Engineer: Which surface of the target does this minibinder cover? The target is NifQ from Rhodospirillales, a protein involved in making the iron-molybdenum cofactor of nitrogenase.

Target sequence: MTRTRGIYGRLMVARSDLHEPDRHVLASVISLSLAEGGSPLPEALGLDGAVLARLLDAAFPGAFAPGELAAADAGAGDDAIEEPDYRALLLAGRASGVEIEEWLARIVARRSLRPEHLWISLGLRHRQELSDMLHRHFPGVAGRNVRHMRWKKFFYREMCQAEGVYVCKSPVCDVCPDFAHCYGNED

Starting binder: MDIFKVFFYFLFNREPFRKFIRKIFKRLDKESKRVVKILYKKLMIELLDKFDEGEDDEEEEED

Predicted complex (target, then binder):
């Protein structure tokens, strides 16, 4: 809507040291989340108010007054069941260990809880923008999507696969002589 | 397309349902939580398979 484009424009006018594609991703999801109006911005993004303030200062310095988009003491909202594992998966595959990876891991996990395709839930224009961001920041996990699976499906499969190793520490898997047999039909 | 699985995918992603499941999950013991996390992820994969089949037609024509 007009309000979303206005907020996006206001964010992007502010210059910063962050790479423009990353600023685009952040501006897109912030603008979409505000236009939706169903939850406070911290809850919509999975970032508490203090973390969101740091993100805004780094990516969009001076675009909004402190506290204008969210209170500094605002909470990120409760995790869904899969969110901690989702973030752990992403961060285990992160490129560099920089703070934007922490922000994006939270945002991607929280926005994946919506029913739409993940790139739509991030407010992006194309799936390719999501793919580029994931390969840029989480190459250790994104690089495993060699079959070009839909990203949300891929991440749930990766999380489930990690849980499968976790399940194999059960009494049944502890006595399993062949690791492949414990995890399903055959490779 | 399996319309029941598409319906349940949208239902399970609605906030009231996610809040309800979160309440139940918080009350489970540690071993039950572990099992439920696995089952939930497997369920989501199954639902996403059916949802993606209905919306992946354009990606398959990418040559």
């Amino acid at each position: 809507m007009t309000r979303t484009r206005g907020i996006y424009g206001r964010l992007m006018v502010a210059r910063s040291d962050l790479h423009e594609p990353d600023r685009h991703v952040l501006a897109s999801v912030i603008s979409l989340s505000l236009a939706e109006g169903g939850s406070p911005l911290p809850e919509a993004l999975g970032l508490d108010g203090a973390v969101l303030a740091r993100l805004l200062d780094a990516a969009f310095p001076g675009a909004f007054a402190p506290g204008e988009l969210a209170a500094a003491d605002a909470g990120a909202g409760d995790d869904a069941i899969e969110e901690p594992d989702y973030r752990a998966l992403l961060l285990a595959g992160r490129a560099s260990g920089v703070e934007i990876e922490e922000w994006l891991a939270r945002i991607v996990a929280r926005r994946s809880l919506r029913p739409e395709h993940l790139w739509i839930s991030l407010g992006l224009r194309h799936r390719q923008e999501l793919s580029d961001m994931l390969h840029r920041h989480f190459p250790g996990v994104a690089g495993r999507n060699v079959r070009h699976m839909r990203w949300k499906k891929f991440f749930y499969r990766e999380m489930c696969q990690a849980e499968g190793v976790y399940v194999c520490k059960s009494p049944v898997c502890d006595v399993c002589p062949d690791f492949a047999h414990c995890y399903g039909n055959e490779d | 397309m399996d319309i029941f699985k598409v319906f349940f995918y949208f239902l399970f992603n609605r906030e009231p349902f996610r809040k309800f499941i979160r309440k139940i999950f918080k009350r489970l013991d540690k071993e039950s939580k572990r099992v439920v996390k696995i089952l939930y992820k497997k369920l989501m994969i199954e639902l996403l398979d059916k949802f993606d089949e209905g919306e992946d037609d354009e990606e398959e024509e990418e040559d």

Analyst: It covers an acidic stretch from D78 to D85, a segment around P115, and a region from R150 to V167 that mixes basic and hydrophobic side chains. The binder's first helix meets P115, its second lies by I81, and its third runs along the helix bearing Y156. Every structure and outcome here is a computed prediction, and none comes from an assay.

Engineer: What does D49E+D56L+E59D do to the binder?

Analyst: Predicted affinity stays about level. Binder D49 forms a salt bridge with target K153, which the longer glutamate only grazes. Positions 56 and 59 give up their salt bridges to target R150, and binder R34 loses target Y166. Those contacts seem dispensable as a group, and the starting design stays.

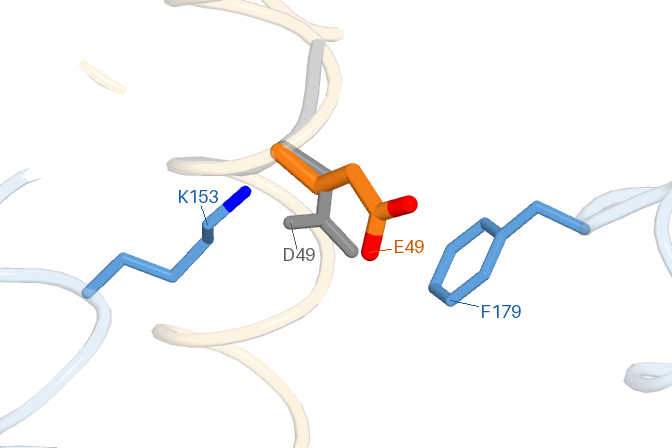
D49E near target K153 and F179, with the old binder overlaid on the new pose, the old side chain gray, the new one orange and target residues blue. Throughout, dashed lines are the polar contacts of just the one model drawn; the text counts only contacts that most of the models share.

Engineer: How about N13H+I38Q?

Analyst: Predicted affinity rises. In the first helix, histidine keeps the asparagine's contact with target P115 and also reaches R114. In the third, glutamine lets go of target V167 but stays against E163, plausibly a better neighbor for a polar amide than for isoleucine. The binder repositions, bringing its Y40 against target I81 and losing hydrogen bonds to K152 and Y166. Neither substitution can be credited alone, and both enter the best design so far.

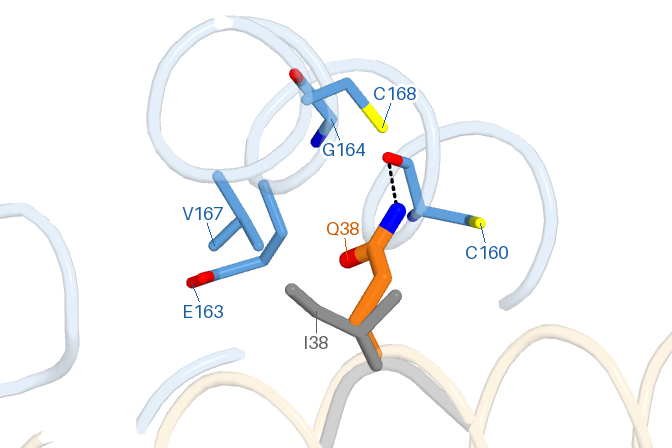
I38Q with target C160, E163, G164, V167 and C168.

Engineer: And R22K, in the second helix?

Analyst: It is expected to hurt. The arginine rests against target D78, while the lysine makes a salt bridge there as the binder moves. That looks favorable, so the contacts don't explain the decline. R22 stays.

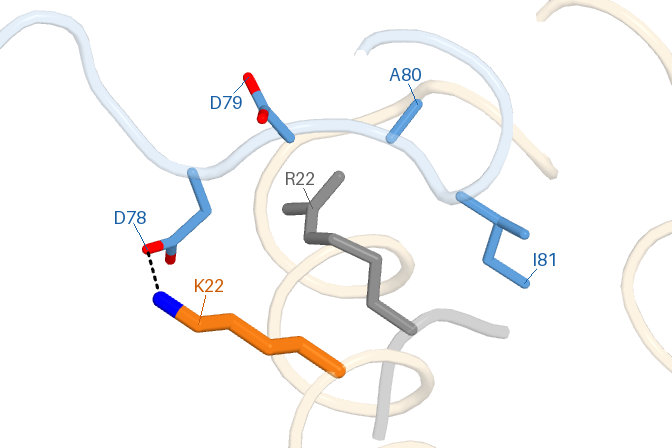
R22K beside target D78, D79, A80 and I81.

Engineer: What happens with K41L?

Analyst: There is little change in predicted affinity. This third-helix lysine bridges to target D85 and E163 while touching M159 and C160. Leucine loses the charge pairing, keeps M159 and C160, and adds Y156. The binder also resettles, taking its H13 off target R114 and P115. Hydrophobic contact may compensate for the lost salt bridges, but K41 remains.

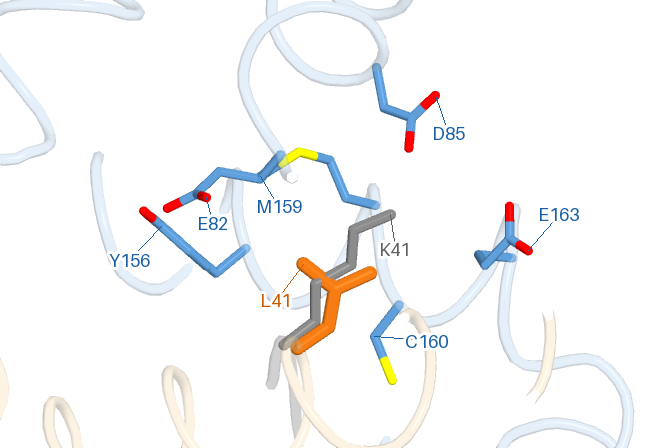
K41L among target E82, D85, Y156, M159, C160 and E163.

Engineer: What about I45Y, one turn along?

Analyst: That increases predicted affinity. Isoleucine sits against target Y156, R157 and C160, whereas tyrosine lies against K153 and R157. The binder adjusts, and its D49 nestles against K153 too. An aromatic ring may suit these long basic side chains, which offer both hydrocarbon stems and positive charge. Y45 is carried forward.

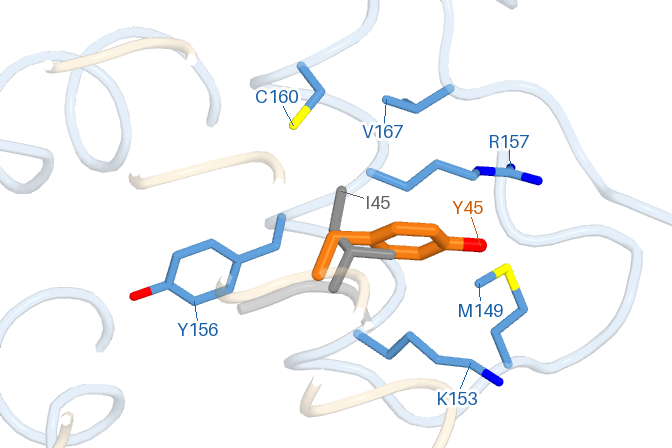
I45Y with target M149, K153, Y156, R157, C160 and V167.

Engineer: How does R18N+I21F fare?

Analyst: Predicted affinity falls. Both sit in the second helix. R18 hydrogen-bonds to the backbone of target L113, while the shorter asparagine touches A80 instead. I21 fits against target I81, which phenylalanine hardly meets. In the altered pose, binder Y9 trades its hydrogen bond to P115 for others, and H13 leaves R114 and P115. Either substitution could be responsible, and neither is kept.

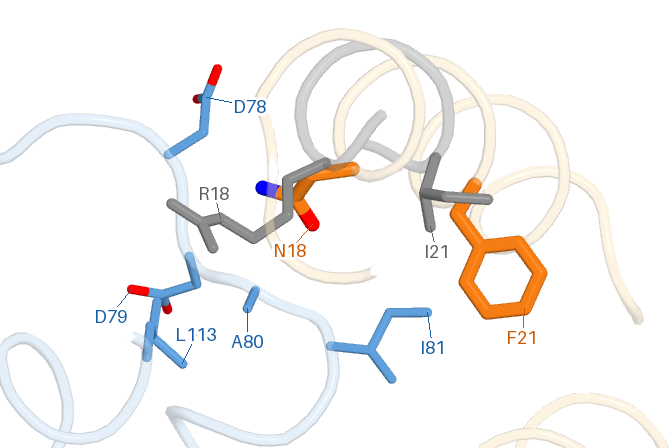
R18N+I21F near target D78, D79, A80, I81 and L113.

Engineer: What does Y45W give?

Analyst: A decrease in predicted affinity. Tryptophan keeps target R157 but exchanges K153 for Y156, and binder R22 loses a salt bridge to D78. Isoleucine also touches Y156 and misses K153, so tyrosine's shape and its contact with K153 may matter more than bulk. The tyrosine stays.

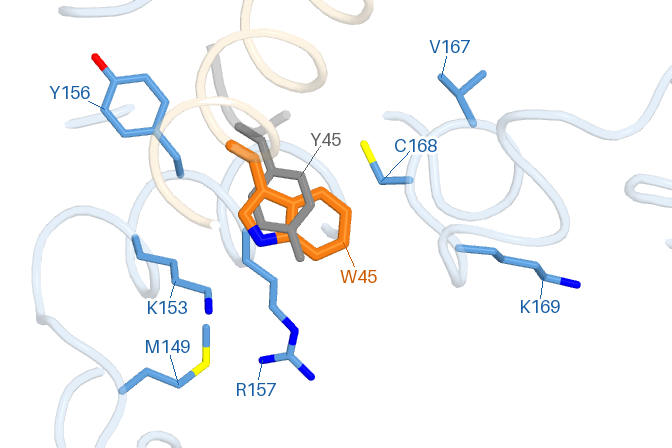
Y45W with target M149, K153, Y156, R157, V167, C168 and K169.

Engineer: And its neighbor, M44I?

Analyst: Predicted affinity is essentially unchanged. Methionine and isoleucine both lean on target Y156, which suggests the ring accepts either a flexible or a branched hydrophobic partner. The design keeps M44.

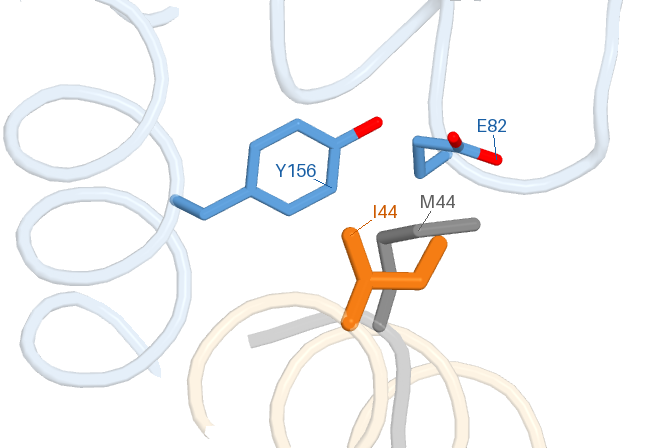
M44I next to target E82 and Y156.

Engineer: What comes of K42L?

Analyst: It is expected neither to help nor to hurt. Both side chains touch target V167 from the third helix, so the lysine's charge seems unnecessary. As the binder shifts, it gains contacts with target H117 and R150 and loses R22's salt bridge to D78. The best design so far stands.

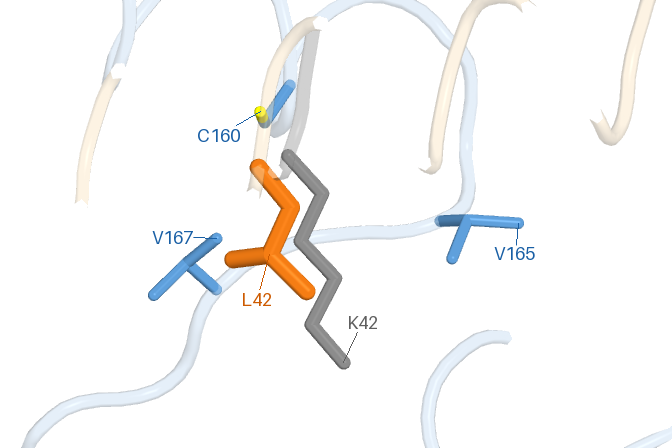
K42L near target C160, V165 and V167.

Engineer: Suppose the step is F25Y+K41L+E62Y?

Analyst: Predicted affinity holds about steady. Either ring at binder position 25 contacts target I81. L41 again swaps a salt bridge to D85 for contact with Y156, and position 62, near the binder's end, has no lasting partner before or after. Binder K26 and K37 gain salt bridges to target D78 and E163, while I21 and Q38 lose their contacts. Gains and losses may cancel, and nothing is adopted.

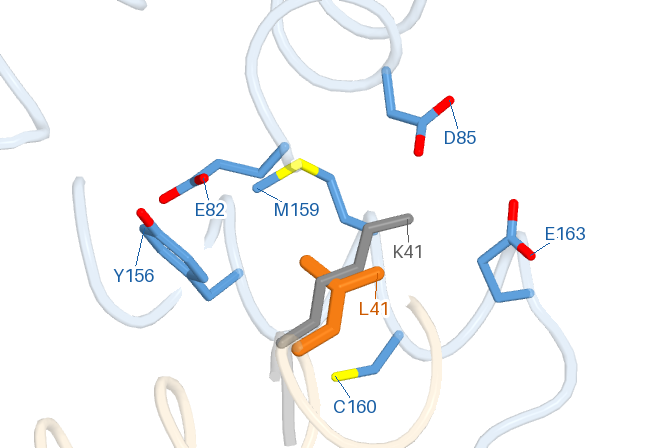
K41L with target E82, D85, Y156, M159, C160 and E163.

Engineer: What about F10D+K42L+D52E?

Analyst: This combination is expected to help. Binder F10 touches target P115, but the aspartate has no stable contact. L42 only brushes target C160 and V167. E52 stays against target R150 without D52's salt bridges to R150 and K153. These losses don't account for the gain. K42L is neutral on its own, which hints at the other two or at a joint effect. All three go into the best design so far.

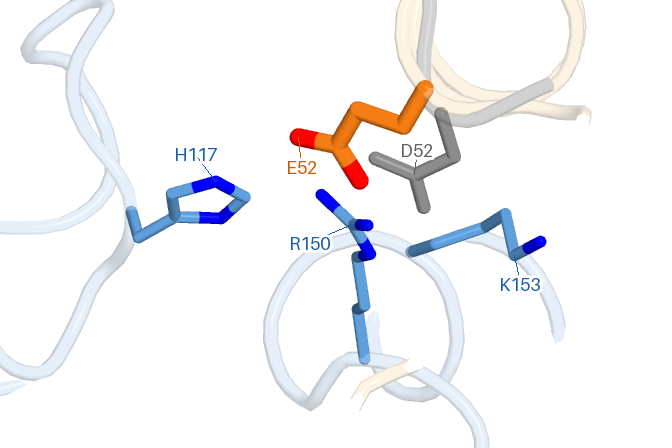
D52E beside target H117, R150 and K153.

Engineer: How does L47A+E62Y turn out?

Analyst: Predicted affinity decreases. Neither binder position holds a steady contact with the target, before or after, so the interface offers no explanation. L47 might support the binder's own fold from the third helix, but this step doesn't isolate it. Both are discarded.

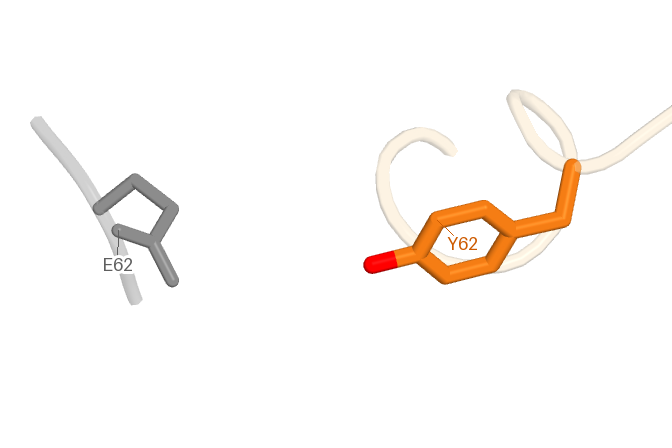
E62Y, with the old binder overlaid on the new pose and no target residue close enough to draw.

Engineer: And R18I+M44I+E62Y?

Analyst: Predicted affinity falls sharply. Binder R18 now forms a salt bridge with target E82 and lies against L113, and isoleucine loses both, touching A80 instead. I44 keeps target Y156, and Y62 stays out of contact. The binder moves, breaking Y9's hydrogen bond to P115 and pulling H13 off R114 and P115. M44I alone is neutral, and the step containing R18N shows a similar rearrangement, so losing the arginine is the likeliest cause, though it is never changed alone. None of these is kept.

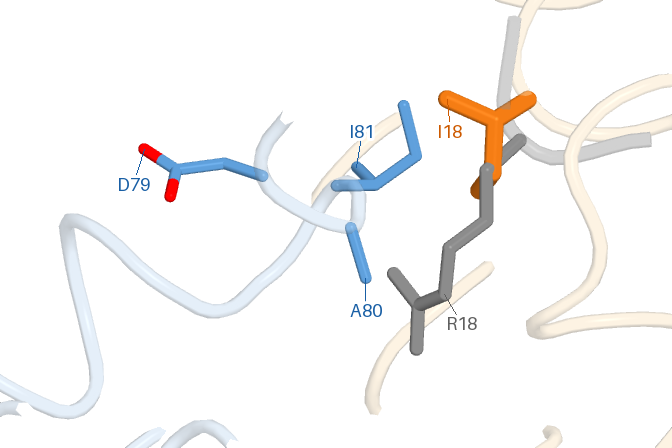
R18I near target D79, A80 and I81, with the old binder overlaid on the new pose.

Engineer: What does F25Y+K26N do?

Analyst: It leaves predicted affinity about where it is. Tyrosine keeps the phenylalanine's contact with target I81, so an added hydroxyl seems tolerated. Neither lysine nor asparagine at position 26 engages the target consistently, and binder K41 loses some close contact with D85. The design is left as it is.

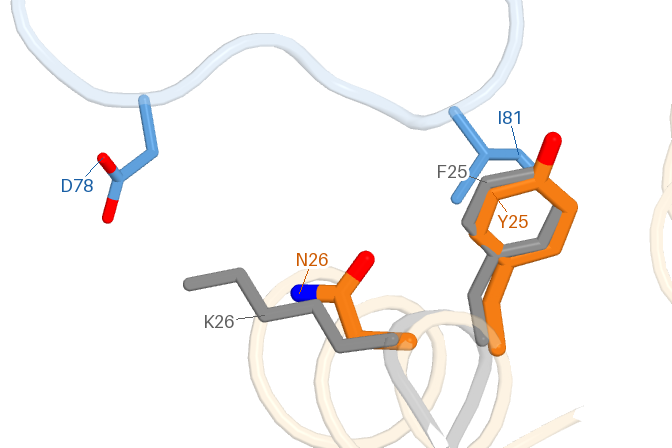
F25Y+K26N by target D78 and I81.

Engineer: And Y9N?

Analyst: That substitution is expected to hurt. From the first helix, Y9 rests against target P115 and hydrogen-bonds to its backbone, and asparagine does neither. It is probably too short, and it has no ring to lay against the proline. Y9 stays.

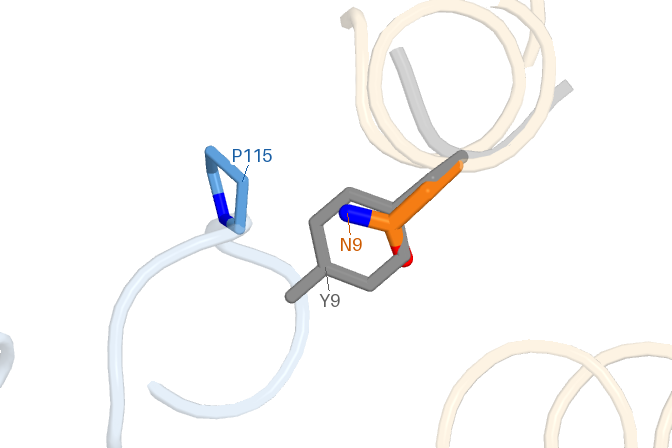
Y9N beside target P115.

Engineer: Which design is best overall?

Analyst: The one carrying F10D+N13H+I38Q+K42L+I45Y+D52E. Its predicted affinity is far above the starting design's, and its interface is modelled with confidence.

Final binder: MDIFKVFFYDLFHREPFRKFIRKIFKRLDKESKRVVKQLYKLLMYELLDKFEEGEDDEEEEED

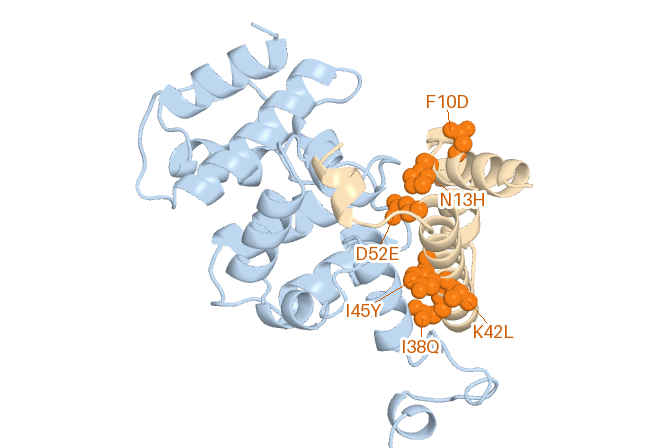
The final complex, with the target pale blue, the binder pale orange and side chains that differ from the start as orange spheres.

Engineer: So what does this target want from a binder?

Analyst: The predictions favor tyrosine at binder position 9 against target P115, with H13 alongside, and a long, positive arginine at 18 reaching target E82 and L113. At 45 they prefer tyrosine to isoleucine or tryptophan, lying across target K153 and R157. Target I81 is covered by binder I21, F25 and Y40, and target Y156 by the hydrophobic M44 and L48.

Around these, binder K37 and K41 pair with target D85, the polar Q38 meets E163, and the acidic D49, E52 and E60 face K153 and R150. Salt bridges alone are a poor guide, since several can go at no predicted cost, and binder positions 25, 41, 42 and 44 tolerate the alternatives tried. The predictions argue against shortening Y9, swapping R22 for lysine and, less certainly because other substitutions come with them, replacing R18 or trimming L47.